Engineer: The target is a heme-binding protein from Acinetobacter.

Target sequence: MKKVIAGLTLALSMSSYSFAENVQLAKQYNLDLNTAEKLASNAEQACQQINKHLAVVVLDRGGQPLIIKRHETVGPHNALAAQKKAFTALSTKTPTTVFSQNARQNIESQNLTSFSELLLLGGGFPVLYQNEVVGAIGIAGSGGSKNDDWCAEQAIKMTFK

Starting minibinder sequence: SAQEILEKAMLGMDTAGNNFIIDPTQKTYQEFKDYVREAAKEVAEEHKEQFLSTARAYIPYMEEKLAQ

Folding the sequences together gives this model.
Amino acid sequence: MKKVIAGLTLALSMSSYSFAENVQLAKQYNLDLNTAEKLASNAEQACQQINKHLAVVVLDRGGQPLIIKRHETVGPHNALAAQKKAFTALSTKTPTTVFSQNARQNIESQNLTSFSELLLLGGGFPVLYQNEVVGAIGIAGSGGSKNDDWCAEQAIKMTFK
Amino acid sequence: SAQEILEKAMLGMDTAGNNFIIDPTQKTYQEFKDYVREAAKEVAEEHKEQFLSTARAYIPYMEEKLAQ
């Protein structure tokens, strides 16, 4: 008498179901707090070289603030402005100075200013590592978009060079 | 796909832009321009204006930084 074990059939069914791997998850680099602190500190040092204070925001890859810093002499709206610039740069993967020039030439891109999280002014930069956007930095309140750009550029240079 | 080619080309352009930000020299500016010229050959015709308009937006920014 040959006894067929139903348990073997159940094990094969569970194995086949487990091998139907239709879900894949992304593996991505993300900024950590330590690097965000370096970026913010370097932005402050850069702005100090031109005798300016700032508001600086560093976002992770998901657009969540890791650092929000405002010098107390910088106007109160500049922390939110810095965050919006960083979010714009994260979302577009492009410096806000560069993207705002492109938006001037494209009516659909101009409509992006209707989103409250976005700001098309200079001072926002994506943070790249090994050809991935891993976060963003935004600067406001340093006396104009050119100063904001310069402080952010130096922060990136000082942190990753 | 054409969309995947565009996405790769756009990320490569932003990477070359970041290389210029880190080291703003005539060399990194030329490398950016060389990248754009070569990548544009691979971008589908329907996407070329989007790609090139972004590249053109980088040029005044980079030239201003080089002029100091």

Analyst: All structures and changes in binding here are computational predictions, not measurements.

Engineer: The first mutant is L11N, in the binder's first helix. How does it compare with the start?

Analyst: The starting binder has no reliable placement on the target, so the partners of L11 are unknown. Predicted affinity decreases. The mutant cannot be placed reliably either, and contacts offer no explanation. The start remains the current lead.

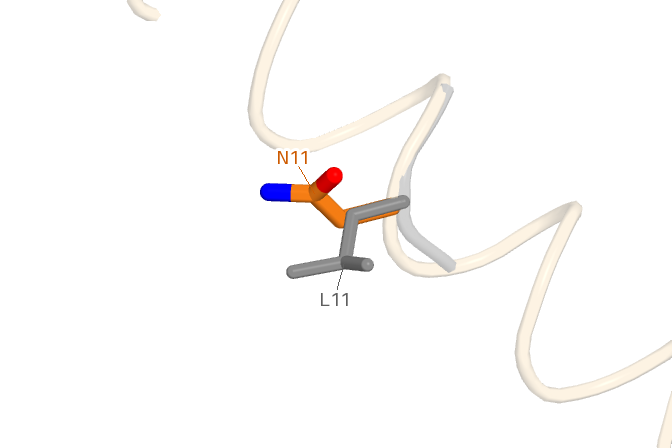
L11N, with the old binder overlaid on the new pose, the old side chain gray and the new one orange; target residues, blue in these close-ups, are too distant to appear here. Only one of the repeated predictions is pictured each time, with dashes for its possible hydrogen bonds; the text goes by what most predictions agree on, which may be fewer bonds.

Engineer: What about A57L, in the binder's third helix?

Analyst: A57 has no assignable contacts, and the replacement is expected to reduce affinity. Leucine adds bulk, but the pose is too uncertain to say what that bulk meets.

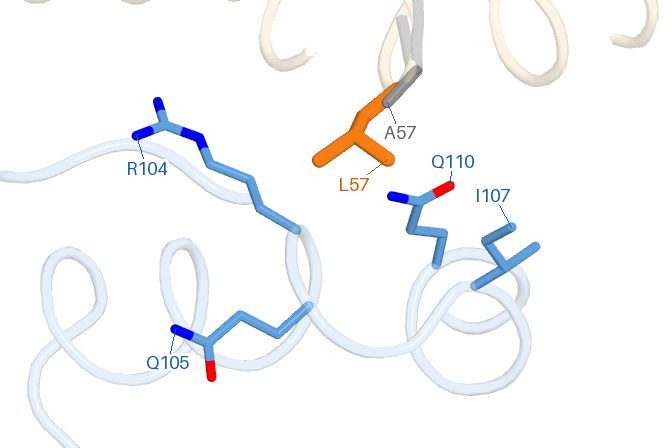
A57L, with the old binder overlaid on the new pose, beside target R104, Q105, I107 and Q110.

Engineer: How does I22L, in the first helix, fare?

Analyst: What I22 touches is also unknown. Predicted binding is reduced, and the placement stays uncertain. Leucine is similarly hydrophobic but branches differently, so shape may matter here.

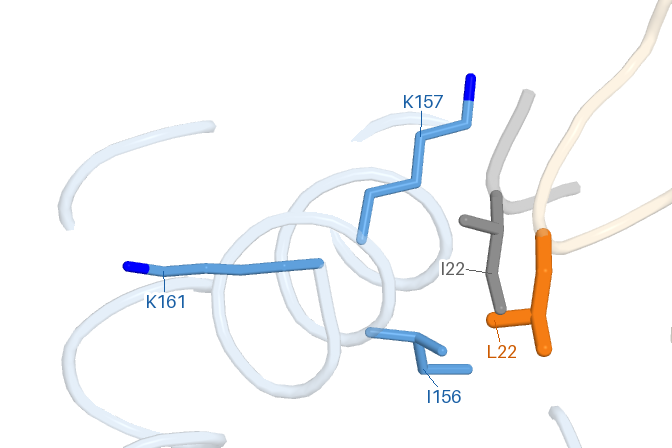
I22L with target I156, K157 and K161.

Engineer: And Y61A, in the third helix?

Analyst: Y61 has no dependable partners in the starting model. Alanine is predicted to destabilize the complex. It removes an aromatic ring and a hydroxyl, but without a settled pose I cannot tie the loss to either.

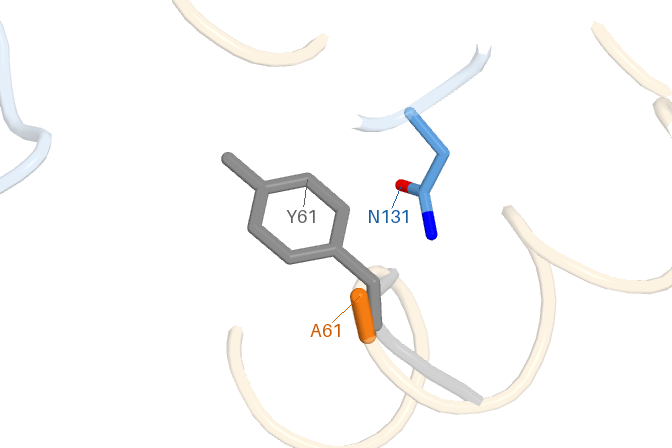
Y61A near target N131, with the old binder superimposed on the new pose.

Engineer: What does P24E do in the binder loop after the first helix?

Analyst: The surroundings of P24 are undetermined, and predicted affinity falls with glutamate. No trustworthy contacts emerge. Proline restricts the backbone, so its removal might loosen the loop.

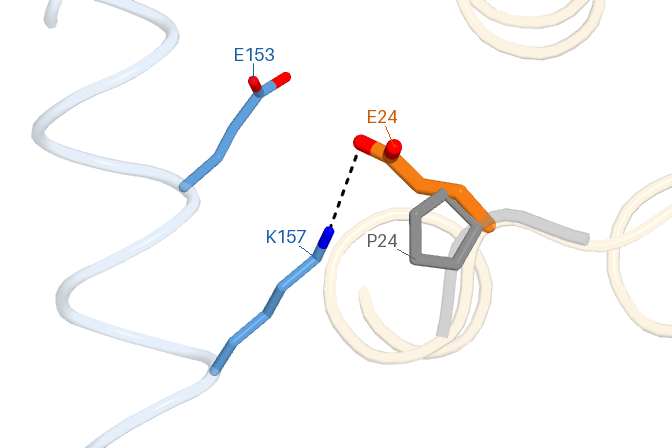
P24E with target E153 and K157.

Engineer: Back at binder position 22, what happens with I22K?

Analyst: This replaces the same isoleucine, its partners still unknown, and is expected to reduce affinity. The mutant's pose is too doubtful to show how the charge is accommodated. The start is still the current lead.

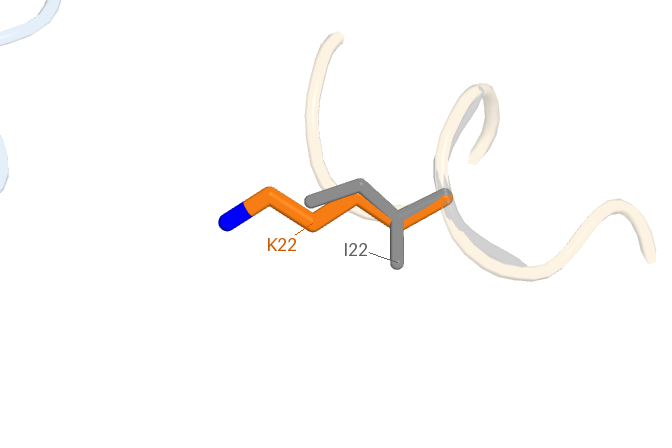
I22K, with the old binder superimposed on the new pose and no target residue near enough to draw.

Engineer: How about T54K, in the third helix?

Analyst: T54 has no contacts I can assign. Predicted affinity increases greatly, and this mutant becomes the current lead. The binder now has a well-defined pose, with K54 lying against target T94 and hydrogen bonding to it. Lysine's long hydrocarbon stem and terminal amine probably provide a reach that threonine lacks.

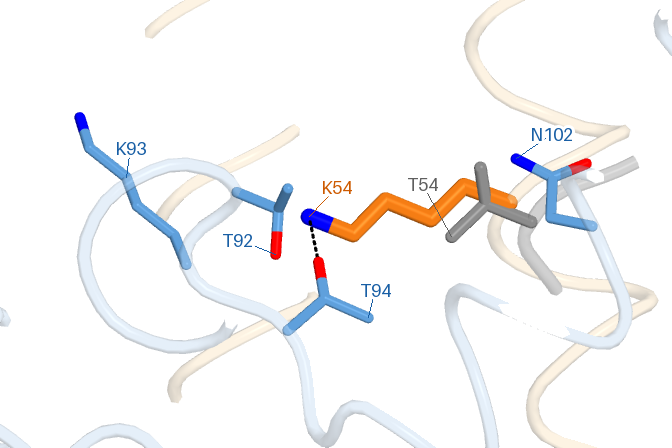
T54K with target T92, K93, T94 and N102.

Engineer: With T54K carried forward, what does I22A do?

Analyst: In the current lead, I22 rests against target K161. Alanine is predicted to destabilize the complex severely, and the defined pose is lost. Since leucine and lysine also fare worse in the starting background, isoleucine's particular size and branching may support this end of the helix.

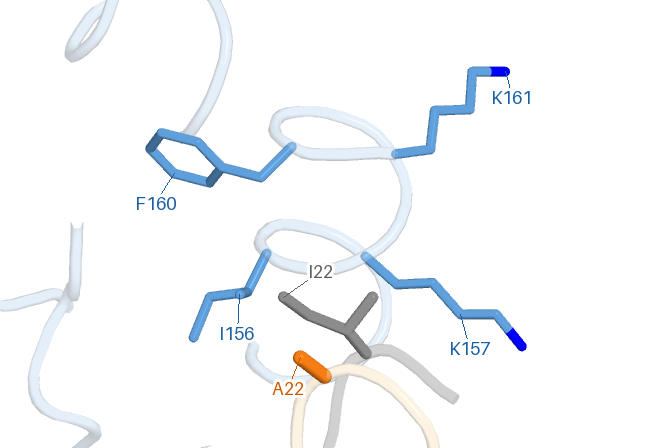
I22A with target I156, K157, F160 and K161.

Engineer: What if the binder takes K54Q?

Analyst: K54 both hydrogen bonds to target T94 and packs against it. With glutamine, predicted binding is reduced. Q54 retains a hydrogen bond to T94 but loses the packing, which suggests that lysine's length, and perhaps its charge, contributes something beyond that bond.

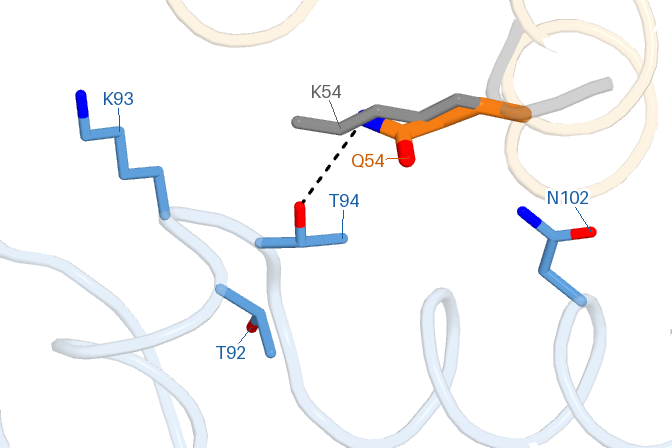
K54Q with target T92, K93, T94 and N102.

Engineer: How does K65Y, near the end of the third helix, compare?

Analyst: K65 lies against target E153 and forms a salt bridge with it. Predicted affinity decreases. Tyrosine still contacts E153 and hydrogen bonds to target Q154, while binder P24 gains packing with target K157. These additions apparently do not make up for the lost charge pair, so K65 stays.

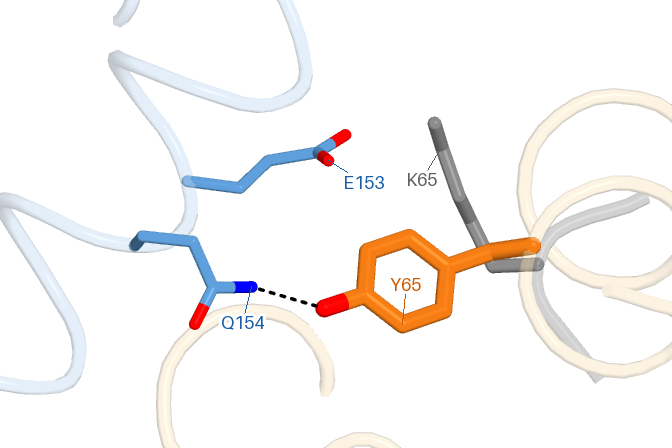
K65Y with target E153 and Q154.

Engineer: What does A57L do now that K54 is present?

Analyst: Here A57 nestles against target V98, Q101 and N102. The replacement is again expected to reduce affinity. Leucine keeps only N102, and binder S53 loses a hydrogen bond to that residue, although binder Y61 gains contact with target T97. A small side chain probably lets the third helix sit closely against this target helix.

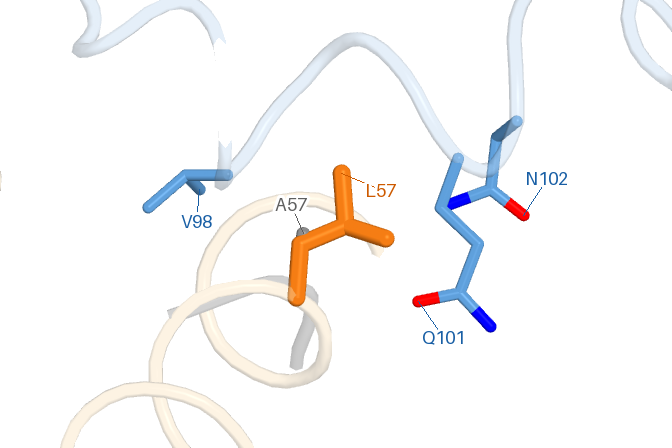
A57L with target V98, Q101 and N102.

Engineer: And Y58E, one position along the binder?

Analyst: Y58 leans on target P95 and V98. Predicted affinity drops sharply, and the mutant has no dependable pose. A likely reason is that these nonpolar side chains suit an aromatic ring much better than a carboxylate, which is costly to remove from water.

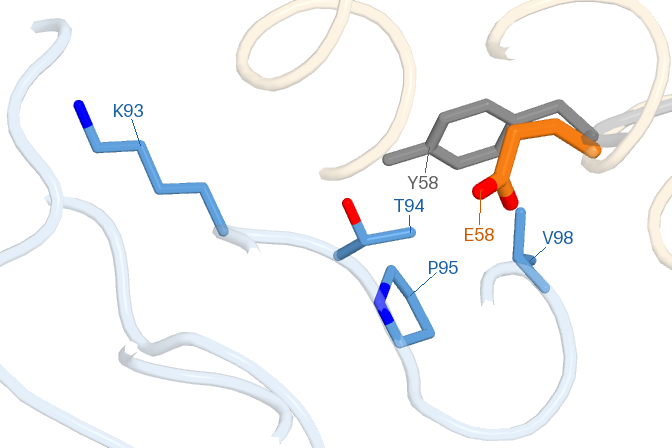
Y58E overlaid on the earlier design's pose, with target K93, T94, P95 and V98.

Engineer: What about an uncharged replacement there, Y58N?

Analyst: It removes the same ring from target P95 and V98. Predicted binding is greatly reduced, and the placement again becomes uncertain. Charge alone therefore cannot explain the losses at this position; the missing ring is the common factor.

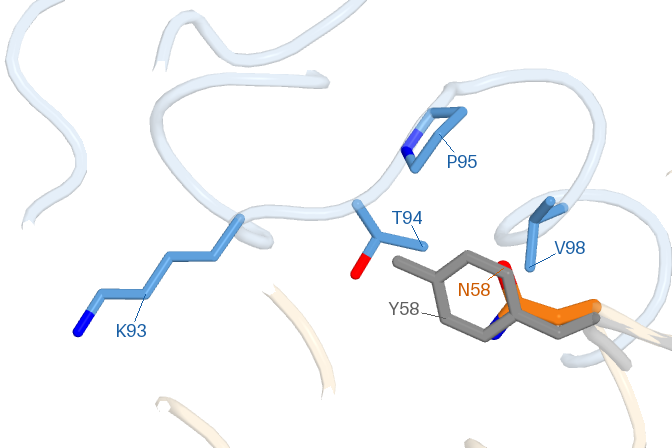
Y58N overlaid on the earlier design's pose, beside target K93, T94, P95 and V98.

Engineer: How does Y58S fare?

Analyst: Serine also replaces the ring covering target P95 and V98. It is expected to reduce affinity, though less severely than glutamate or asparagine. S58 only grazes V98, binder A57 loses its contact with V98, and binder I22 loses target K161. Perhaps a small polar group is easier to accommodate by this nonpolar patch than a larger one. The current lead keeps tyrosine.

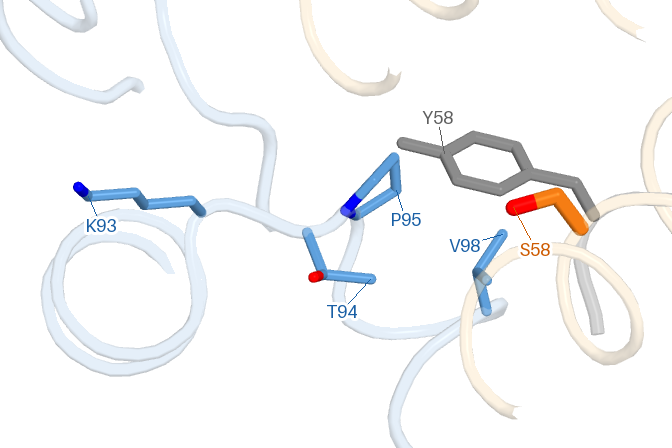
Y58S with target K93, T94, P95 and V98.

Engineer: Returning to the binder's loop, what does P24I do?

Analyst: P24 makes only glancing contact with target K157. Isoleucine is predicted to destabilize the complex strongly, leaving no reliable pose. So slight a contact does not explain the loss. Together with P24E, the result suggests that proline matters for the loop's shape.

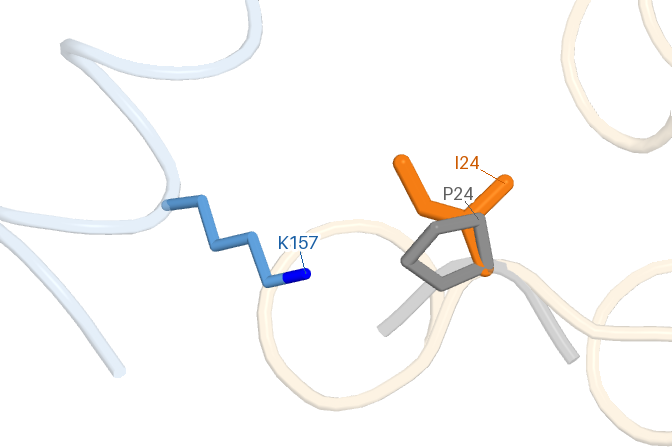
P24I superimposed on the earlier design's pose, with target K157.

Engineer: What happens with N18W, in the first helix?

Analyst: N18 touches target L128. Predicted binding is greatly improved, making N18W/T54K the current lead. Tryptophan spans target V127 and L128 on a strand, and I156 and F160 on a helix. Binder P24 also settles against target K157, while binder I21 and I22 lose target E153 and K161, respectively. Covering that hydrophobic patch with a broad indole ring probably outweighs those losses.

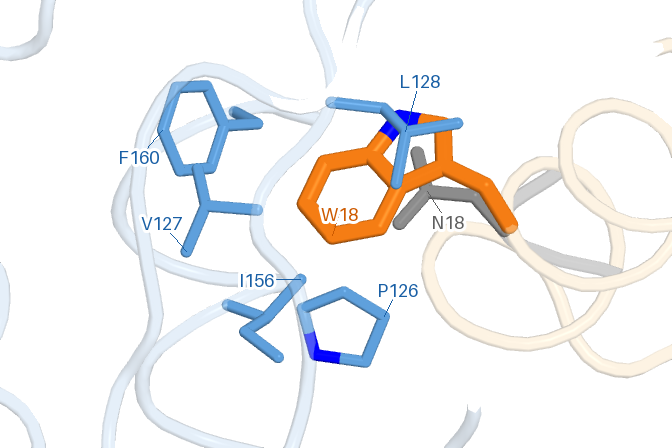
N18W with target P126, V127, L128, I156 and F160.

Engineer: How does K54Q behave with W18 in place?

Analyst: K54 still has its hydrogen bond and packing with target T94. Predicted affinity decreases again. Glutamine keeps only the hydrogen bonding, although binder D14 gains contact with target K93 and a hydrogen bond to T94. The same pattern in both backgrounds supports a role for lysine's longer stem, and K54 is retained.

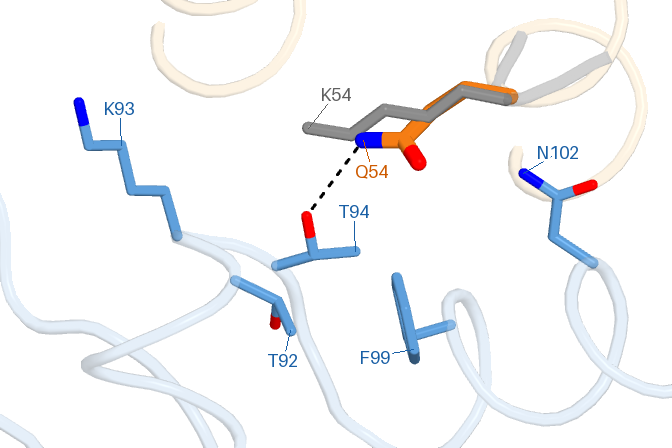
K54Q with target T92, K93, T94, F99 and N102.

Engineer: And I21V, a helical turn from binder W18?

Analyst: I21 sits against target F125 and I156. Predicted binding is essentially unchanged. Valine reaches both residues, so the smaller branched hydrophobe seems sufficient. The current lead keeps isoleucine.

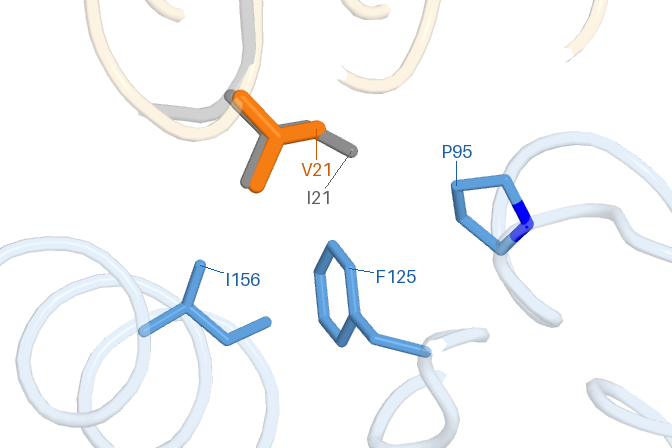
I21V with target P95, F125 and I156.

Engineer: What does D14A, also in the first helix, do?

Analyst: D14 only brushes target K93 and L128. The replacement is expected to enhance affinity, and it joins the current lead. A14 packs against K93, binder L11 reaches target N131, and binder Y58 adds target T94. Binder K54 loses its packing with T94 but gains a hydrogen bond to the backbone of target T92. Alanine favors helices and is easier to bury than aspartate, which forms no salt bridge with K93 here, so it may let the binder seat better.

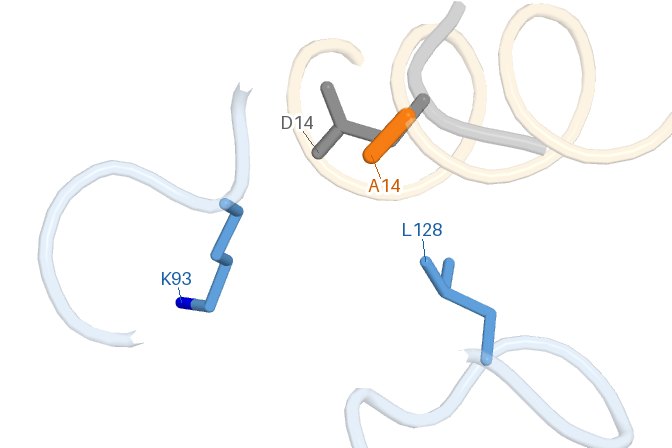
D14A with target K93 and L128.

Engineer: Which design ranks highest overall?

Analyst: D14A/N18W/T54K, which has a confidently modelled interface and far better predicted binding than the start.

Its sequence is: SAQEILEKAMLGMATAGWNFIIDPTQKTYQEFKDYVREAAKEVAEEHKEQFLSKARAYIPYMEEKLAQ

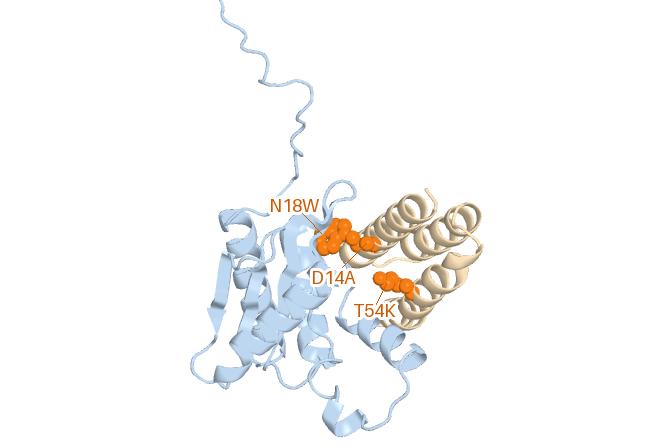
The whole final complex, with the target pale blue, the binder pale orange and the side chains of D14A/N18W/T54K as orange spheres.

Engineer: What does this target want from a binder?

Analyst: On the binder's first helix, the predictions favor a large aromatic at position 18, where tryptophan covers target P126, V127, L128, I156 and F160. Beside it, either isoleucine or valine at 21 suits target F125 and I156, and a small, uncharged alanine at 14 fits against target K93.

On the third helix, they favor lysine at 54 to reach target T92 and T94, alanine at 57 against target Q101 and N102, tyrosine at 58 over target T94, P95 and V98, and a positive charge at 65 opposite target E153. Binder Y61 also contacts target V98 and E153, and binder L11 touches target N131, though their replacements are compared only in the uncertain starting background. Binder T15 hydrogen bonds to target N131, binder S53 does so to target N102 and N106, and binder E64 pairs with target K146, but no mutant isolates their contributions.

The predictions disfavor trading the ring at binder position 58 for a smaller polar or acidic group, crowding 57 with leucine, or giving up the lysines at 54 and 65. They also favor keeping binder I22 and P24, which may support the binder's shape even though they lie outside the main contacts of the final interface.